# Pairing a helical minibinder with a methyltransferase surface

A surface that mixes charged and aromatic side chains poses an awkward chemical problem. Its polar groups are already well served by water, so a binder that covers them must offer partners of the right charge and shape. The target here, a bacterial class I SAM-dependent methyltransferase or one domain of it, presents such a surface to a minibinder of 65 residues.

Target sequence: MSKFDLVAELFQDIPYMRQFEAEILRDLILQEGARKIIEVGFYQGKSSAYIGAILEDQGEEGSLLTLDMASARRHRPNIEDLLEKAGLAQRVTPIFCKRSYTWELQRLISAPERPLFDFCYFDGGHTWDSTGFGVLLIDMLLRPGGLLLLDDMDWTMSRSKHYQSKPELLRKFDADEVESKPVRLVWDTVLTHLGYEQVREYPDAHWGLARKPF

Starting binder: ATEAELDILYAELRDILKNNVDTITVDEALERIQAIAAAAGITLTPVDIDNMEQFIMSQLEYLGK

Predicted structure:
Amino acid sequence: MSKFDLVAELFQDIPYMRQFEAEILRDLILQEGARKIIEVGFYQGKSSAYIGAILEDQGEEGSLLTLDMASARRHRPNIEDLLEKAGLAQRVTPIFCKRSYTWELQRLISAPERPLFDFCYFDGGHTWDSTGFGVLLIDMLLRPGGLLLLDDMDWTMSRSKHYQSKPELLRKFDADEVESKPVRLVWDTVLTHLGYEQVREYPDAHWGLARKPF
Amino acid sequence: ATEAELDILYAELRDILKNNVDTITVDEALERIQAIAAAAGITLTPVDIDNMEQFIMSQLEYLGK
Repeated sequence: MSKFDLVAELFQDIPYMRQFEAEILRDLILQEGARKIIEVGFYQGKSSAYIGAILEDQGEEGSLLTLDMASARRHRPNIEDLLEKAGLAQRVTPIFCKRSYTWELQRLISAPERPLFDFCYFDGGHTWDSTGFGVLLIDMLLRPGGLLLLDDMDWTMSRSKHYQSKPELLRKFDADEVESKPVRLVWDTVLTHLGYEQVREYPDAHWGLARKPF
Repeated sequence: ATEAELDILYAELRDILKNNVDTITVDEALERIQAIAAAAGITLTPVDIDNMEQFIMSQLEYLGK
């Protein structure tokens, strides 16, 4: 049994990443030969466990660095529980950010030897500011020719239960922004400006795959 | 609050959110967990409350997806 199949079986009831999405991700990682991967947004860690399993099945090299807010540790099970159960703790390093994952990205960018990643799975904040700034920072951490996979291409503030539950927060935004698709706007504007190739979309996963210029 | 106290409160909070995902707001969940803390004699710092709010927002966004 591959580690991928083990993760699919063990975490069937853990939310997010459906098995068909993980299969697409596996194909992308294998075809690219990606070994150093960064993820933004892990929640309970199912996507992280799948990526770790793909890297484990691939061979001796390969690691995932994944970031979320410190509150993500409060899930039960949490990412550390999943990684231990699947035997993937050596492949996957979670970082629990106190206030902002973009601050942690800044620490990586500013490090004496800046890490460069082959592949980024971006499932972070969905708003224009969060996605736009996050993607600009990820660009500095991707190797030339690296891949960026954006989640939530069709997300809107207007359909978010979080924003629906806080009308005073929602009132701070213009009506066109509330109805916009900010991730798709970043895809159309920021990535185009940076010269990314928009390789394809996966409508059923709400994903957009782009390649950083060589 | 101590980590042991927070573990108790987060268990209660997870149950509140799971059982009320379609109807509860962030502010209502915060009010309920703060009431539970008060009834149990548990003191929540401003940092504890901020962390609980972040958790609630994440959970409601996730459960409502």

Every structure and outcome below comes from computation, and none from measurement. Each round edits the running best and is compared with it.

## Helix 3 and a binder loop

Round 1, Val47Asp, is computed to be favorable and is carried forward. The starting binder has no reliably predicted placement, whereas the edited one settles with Asp47, on helix 3, in a salt bridge to target Lys98. Valine cannot pair with a charge, so the carboxylate plausibly helps locate the helix.

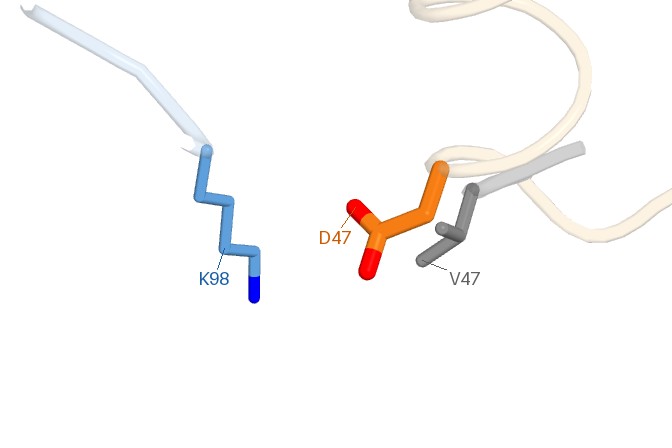
Val47Asp beside target Lys98, with the old side chain in gray, the new one in orange and the target in blue. Throughout, dashed lines are the polar contacts of just the one model drawn; only those that persist from model to model count as bonds in the text.

In round 2, Val21Phe/Glu61Gln comes out about level and is set aside. Binder Val21, in a loop, grazes target Lys161, while phenylalanine finds no lasting partner. On helix 3, Glu61 hydrogen-bonds to target Trp155, Ser160 and the His162 backbone, but glutamine only brushes His126 and His162. The contacts do not explain why these losses cost so little.

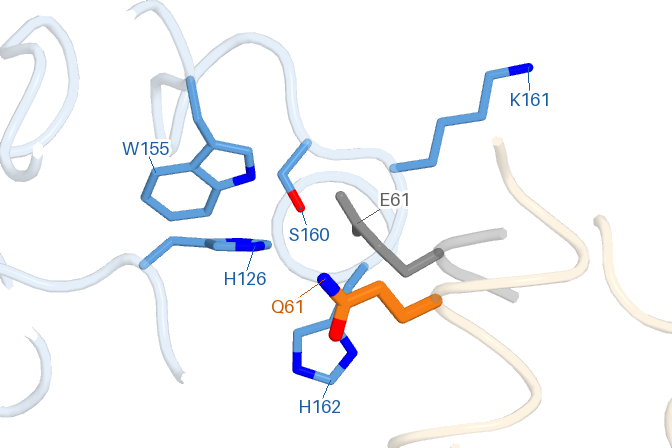
Glu61Gln with target His126, Trp155, Ser160, Lys161 and His162.

Gln54Asp, in round 3, is computed to be neutral and is not kept. Both side chains reach only the fringe of target Met69 and Ser71 from helix 3, and the added charge gains no partner.

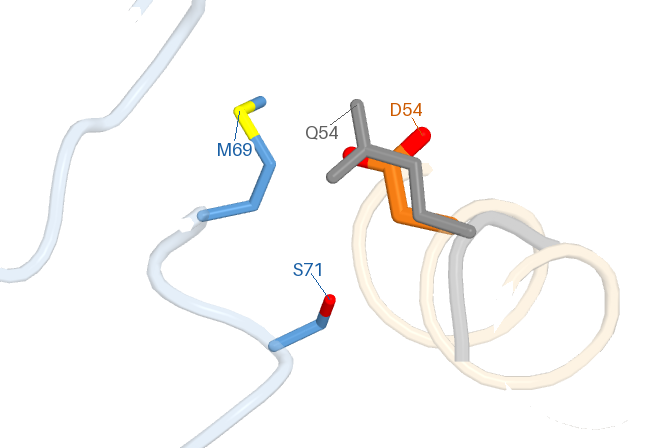
Gln54Asp near target Met69 and Ser71.

Round 4 tries Gln54Tyr, which leaves the prediction essentially unchanged. The ring rests against target Met69, while binder Glu61 stops packing on target Ser160. Position 54 appears tolerant of different chemistries, and the running best retains glutamine.

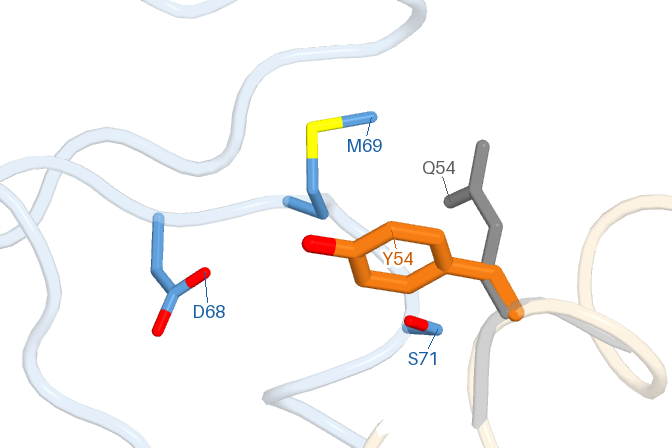
Gln54Tyr with target Asp68, Met69 and Ser71.

With Met57Ile/Gln59Tyr, round 5 comes out far ahead in the prediction, and both helix 3 edits are adopted. Isoleucine lies against target His162, as methionine does. Tyrosine gives up glutamine's hydrogen bond to target Tyr43 and its packing on His75, and merely skims Tyr43.

The new contacts arise elsewhere: binder Asp22 pairs with target Lys161, binder Gln54 hydrogen-bonds to the target Lys98 backbone, and binder Phe55 meets target Ser71, although binder Glu61 loses its packing on target Ser160. The binder may be better seated overall, but neither edit can be credited alone.

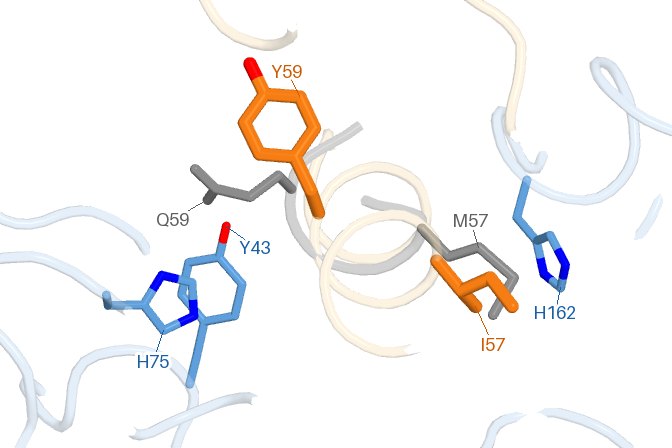
Met57Ile/Gln59Tyr with target Tyr43, His75 and His162.

Leu63Phe is computed to be unfavorable in round 6 and is dropped. Near the end of helix 3, either residue packs against target Lys161, and Phe63 also makes a backbone hydrogen bond to target Tyr16. These contacts leave the setback unexplained.

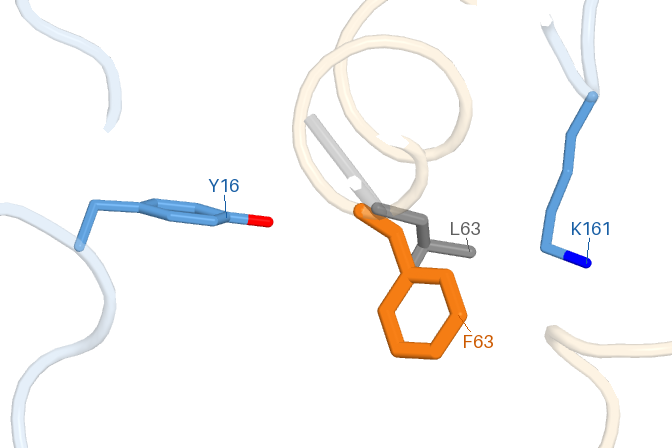
Leu63Phe with target Tyr16 and Lys161.

Round 7, Asn51Glu, comes out ahead in the prediction and joins the running best. Asparagine hardly reaches target Ser71, whereas glutamate packs against it and forms a salt bridge with target Arg74. Extra length and negative charge probably both suit this basic patch. The bridge from binder Asp47 to target Lys98 also reappears, while binder Asp7 loses its bridge to target Arg74 and binder Gln54 its bond to the target Lys98 backbone.

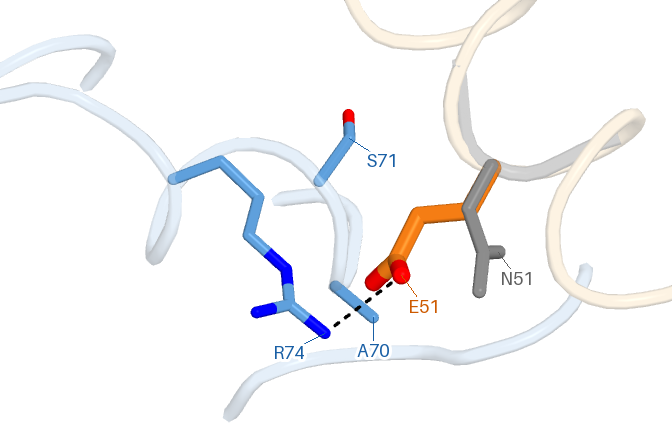
Asn51Glu beside target Ala70, Ser71 and Arg74.

## The binder's C-terminal end

In round 8, Lys65Asn falls behind in the prediction, so lysine stays. This last residue of the binder lies against target Tyr16 and forms salt bridges with target Asp123, Asp151 and Asp152. Short, neutral asparagine holds none of these contacts, probably leaving the acidic cluster without a countercharge. Binder Leu60 and Leu63 also lose some packing, though binder Glu51 and Gln54 gain contacts.

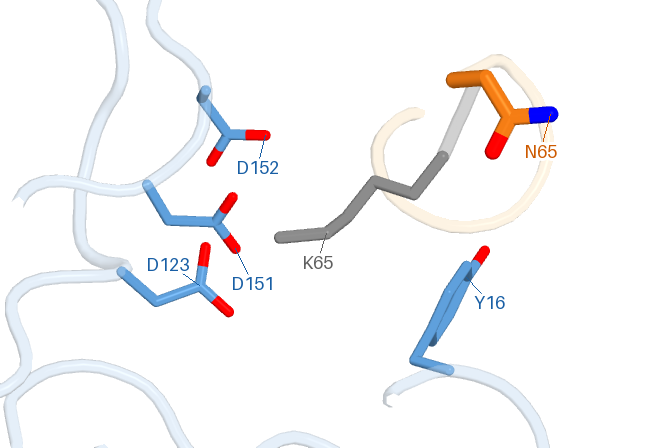
Lys65Asn with target Tyr16, Asp123, Asp151 and Asp152.

Round 9 brings Glu61Phe, which is computed to be unfavorable and is discarded. In the running best, glutamate hydrogen-bonds to target His126, Trp155, Ser160 and His162, whereas phenylalanine only packs against His126 and Trp155. Binder Leu60 also loses its packing, and binder Tyr62 its bond to target Asp123. Since glutamine is tolerated in round 2, albeit in a paired edit on an earlier design, the ring's bulk and its effect on neighbors may matter as much as the missing glutamate bonds.

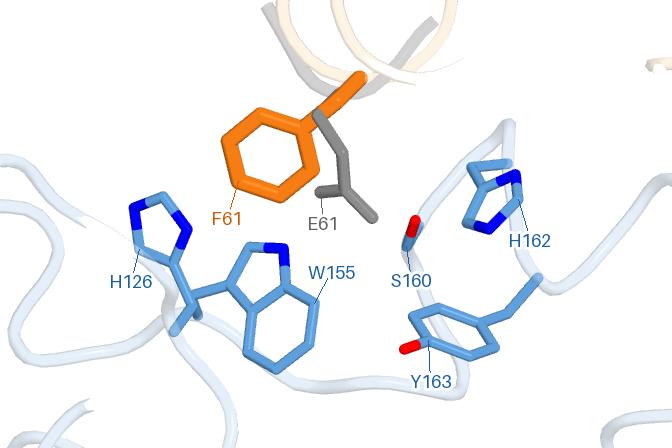
Glu61Phe among target His126, Trp155, Ser160, His162 and Tyr163.

## The contact faces of helices 1 and 3

Tyr10Glu puts round 10 far behind in the prediction and is not retained. Tyrosine, on helix 1, packs against target Arg74. Glutamate instead packs and pairs with target Arg76, and the whole binder takes a different pose. The ring's broad surface may support the original arrangement in a way that a new salt bridge cannot replace.

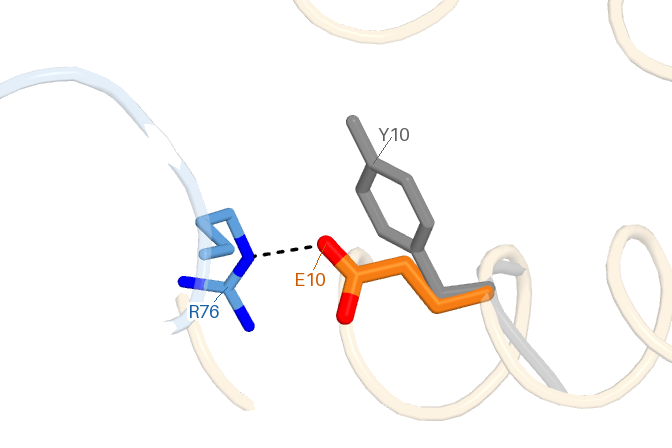
Tyr10Glu near target Arg76, with the old binder laid onto the new pose.

For round 11, Leu60Thr is computed to be unfavorable, and leucine remains. From helix 3, leucine packs against target Lys161 and His162, which the smaller, more polar threonine scarcely reaches. Binder Glu61, Tyr62 and Leu63 lose contacts too, suggesting that bulk here steadies the end of the helix. A new salt bridge from binder Asp27 to target Lys166 does not make up the difference.

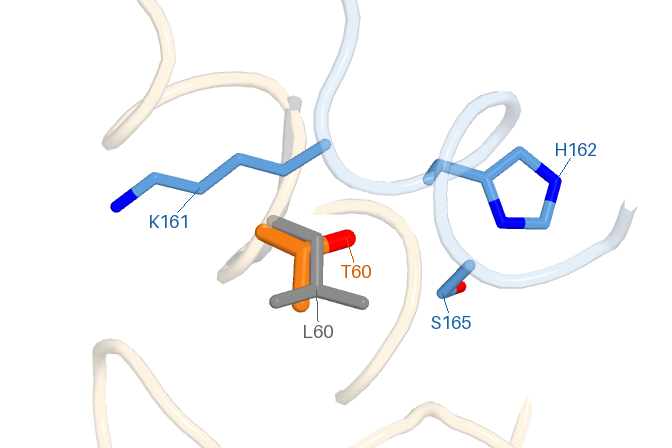
Leu60Thr with target Lys161, His162 and Ser165.

Round 12, Arg14Trp, is computed to be strongly unfavorable and is dropped. Despite their like charges, this helix 1 arginine packs against target Arg76, and it hydrogen-bonds to the target Arg74 backbone. Tryptophan makes only glancing contact with target Tyr43, Gln44 and His75, and binder Tyr62 loses its bond to target Asp123. Arginine's reach and hydrogen bonding apparently outweigh any repulsion.

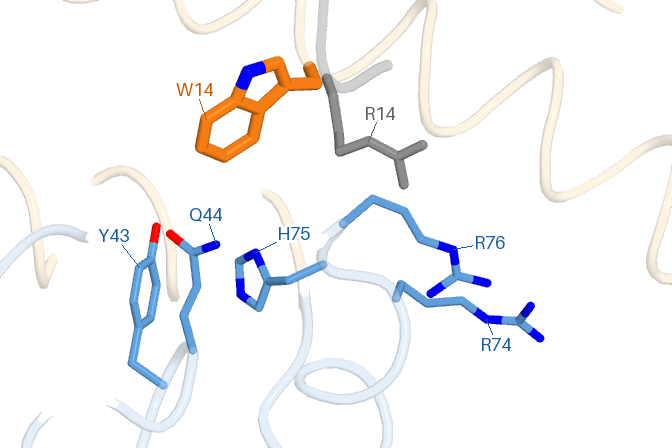
Arg14Trp with target Tyr43, Gln44, Arg74, His75 and Arg76.

The prediction places Tyr62Ser behind in round 13, so tyrosine is retained. Both residues, on helix 3, contact target Tyr16 and Tyr43 and bond to Tyr16 through their backbone. Serine, however, trades the hydrogen bond to target Asp123 for one to Tyr43. Binder Leu60 also loses its packing, and binder Asp7 its bridge to target Arg76. Tyrosine's advantage may lie in filling the space while carrying a hydroxyl out to the acidic cluster.

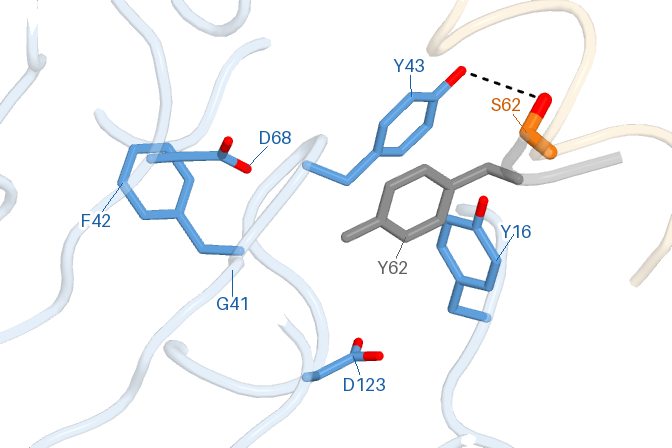
Tyr62Ser with target residues including Tyr16, Tyr43 and Asp123.

## Along the length of helix 3

Phe55Tyr/Leu60Tyr draws about level with the running best in the round 14 prediction and is not adopted. Binder position 55 still packs against target Ser71, Arg74 and His75, and position 60 against target Lys161 and His162. Binder Gln54 regains its bond to the target Lys98 backbone. Both edited sites seem to accept another large side chain that preserves the packing.

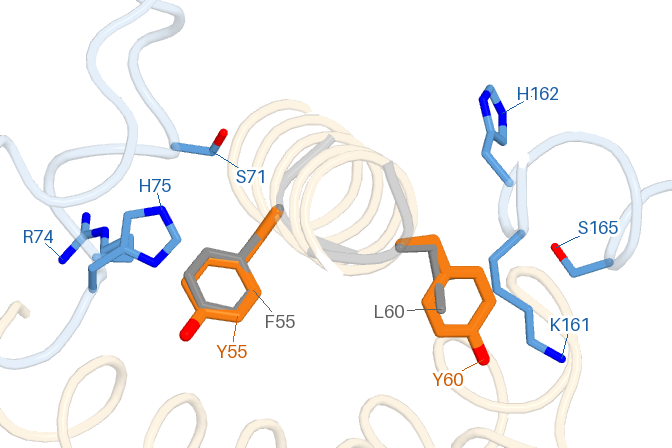
Phe55Tyr/Leu60Tyr with target Ser71, Arg74, His75, Lys161, His162 and Ser165.

In round 15, Glu51Lys/Gln54Glu comes out far behind in the prediction, and neither edit is kept. The binder shifts to a different pose. Its Lys51 hydrogen-bonds to the target Ser71 backbone and packs against target Arg74, putting like charges where there was a salt bridge. Its position 54 exchanges packing on target Met69 and Ser71 for a backbone hydrogen bond to target Tyr43. Charge reversal is a plausible cause, given the earlier tolerance at position 54, but the two edits are not tested separately.

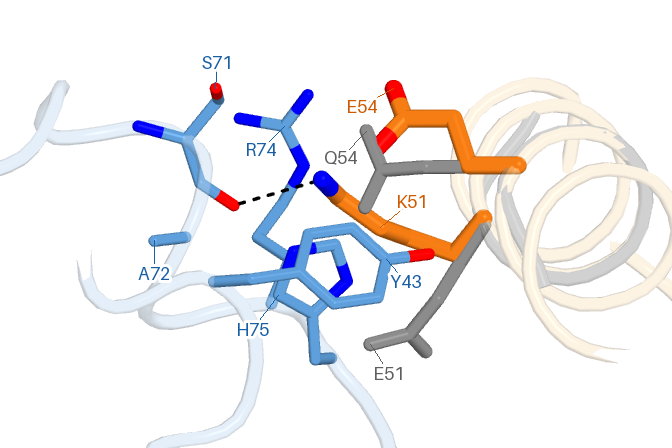
Glu51Lys/Gln54Glu near target Tyr43, Ser71 and Arg74, with the old binder laid onto the new pose.

Round 16, Glu61Phe/Tyr62Lys, is computed to be unfavorable and is set aside. Phenylalanine keeps the packing against target His162 but none of glutamate's hydrogen bonds. Lysine still lies against target Tyr16 and Tyr43 and forms a salt bridge with target Asp123, but lacks the backbone bond to Tyr16. Binder Leu6, Leu60 and Leu63 lose packing as well. Glu61Phe is already unfavorable alone, so lysine's own effect remains unclear.

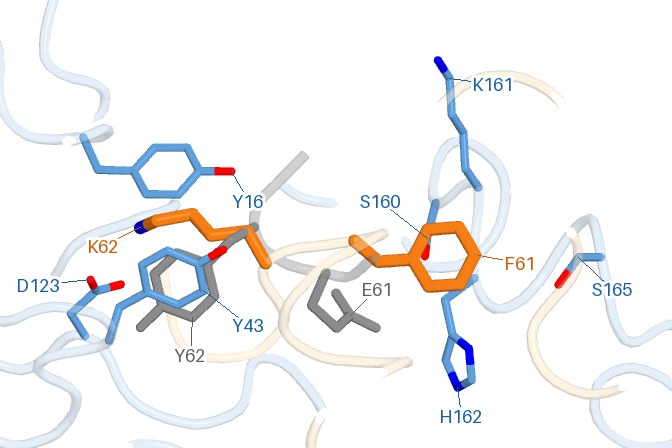
Glu61Phe/Tyr62Lys with target residues including Tyr16, Tyr43, Asp123, Ser160 and His162.

## The interface as a whole

The best design of the series is that of round 7. It carries Val47Asp/Asn51Glu/Met57Ile/Gln59Tyr, has a confidently modelled interface, and comes out far ahead of the start in the prediction.

Final binder: ATEAELDILYAELRDILKNNVDTITVDEALERIQAIAAAAGITLTPDDIDEMEQFIISYLEYLGK

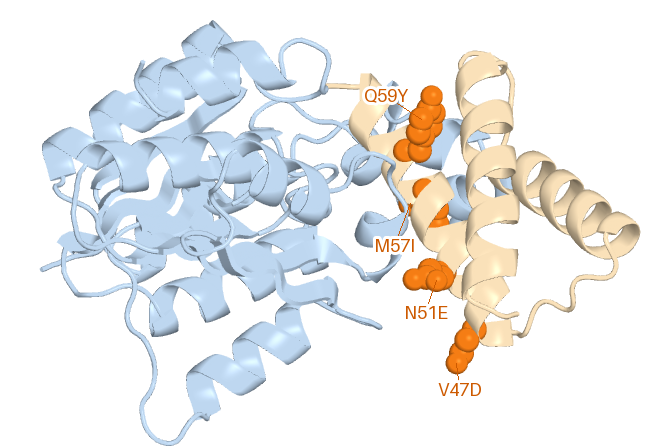
The final complex, with the target in pale blue, the binder in pale orange and the side chains that differ from the start as orange spheres.

The predictions favor charges matched patch by patch: carboxylates at binder positions 47 and 51 for target Lys98 and Arg74, and lysine at 65 for the target's aspartate cluster. On helix 3, they favor a large packing side chain at 60, a polar one such as glutamate at 61, tyrosine at 62, and Ile57 with Tyr59 as a pair. On helix 1, they favor the Tyr10 ring and the long hydrogen-bond donor Arg14 against the target's arginines.

Binder position 54 appears permissive, and 55 and 60 accept tyrosine together. The predictions disfavor small polar replacements at 60, 62 and 65, phenylalanine at 61 or 63, glutamate at 10, tryptophan at 14 and, probably, a positive charge at 51.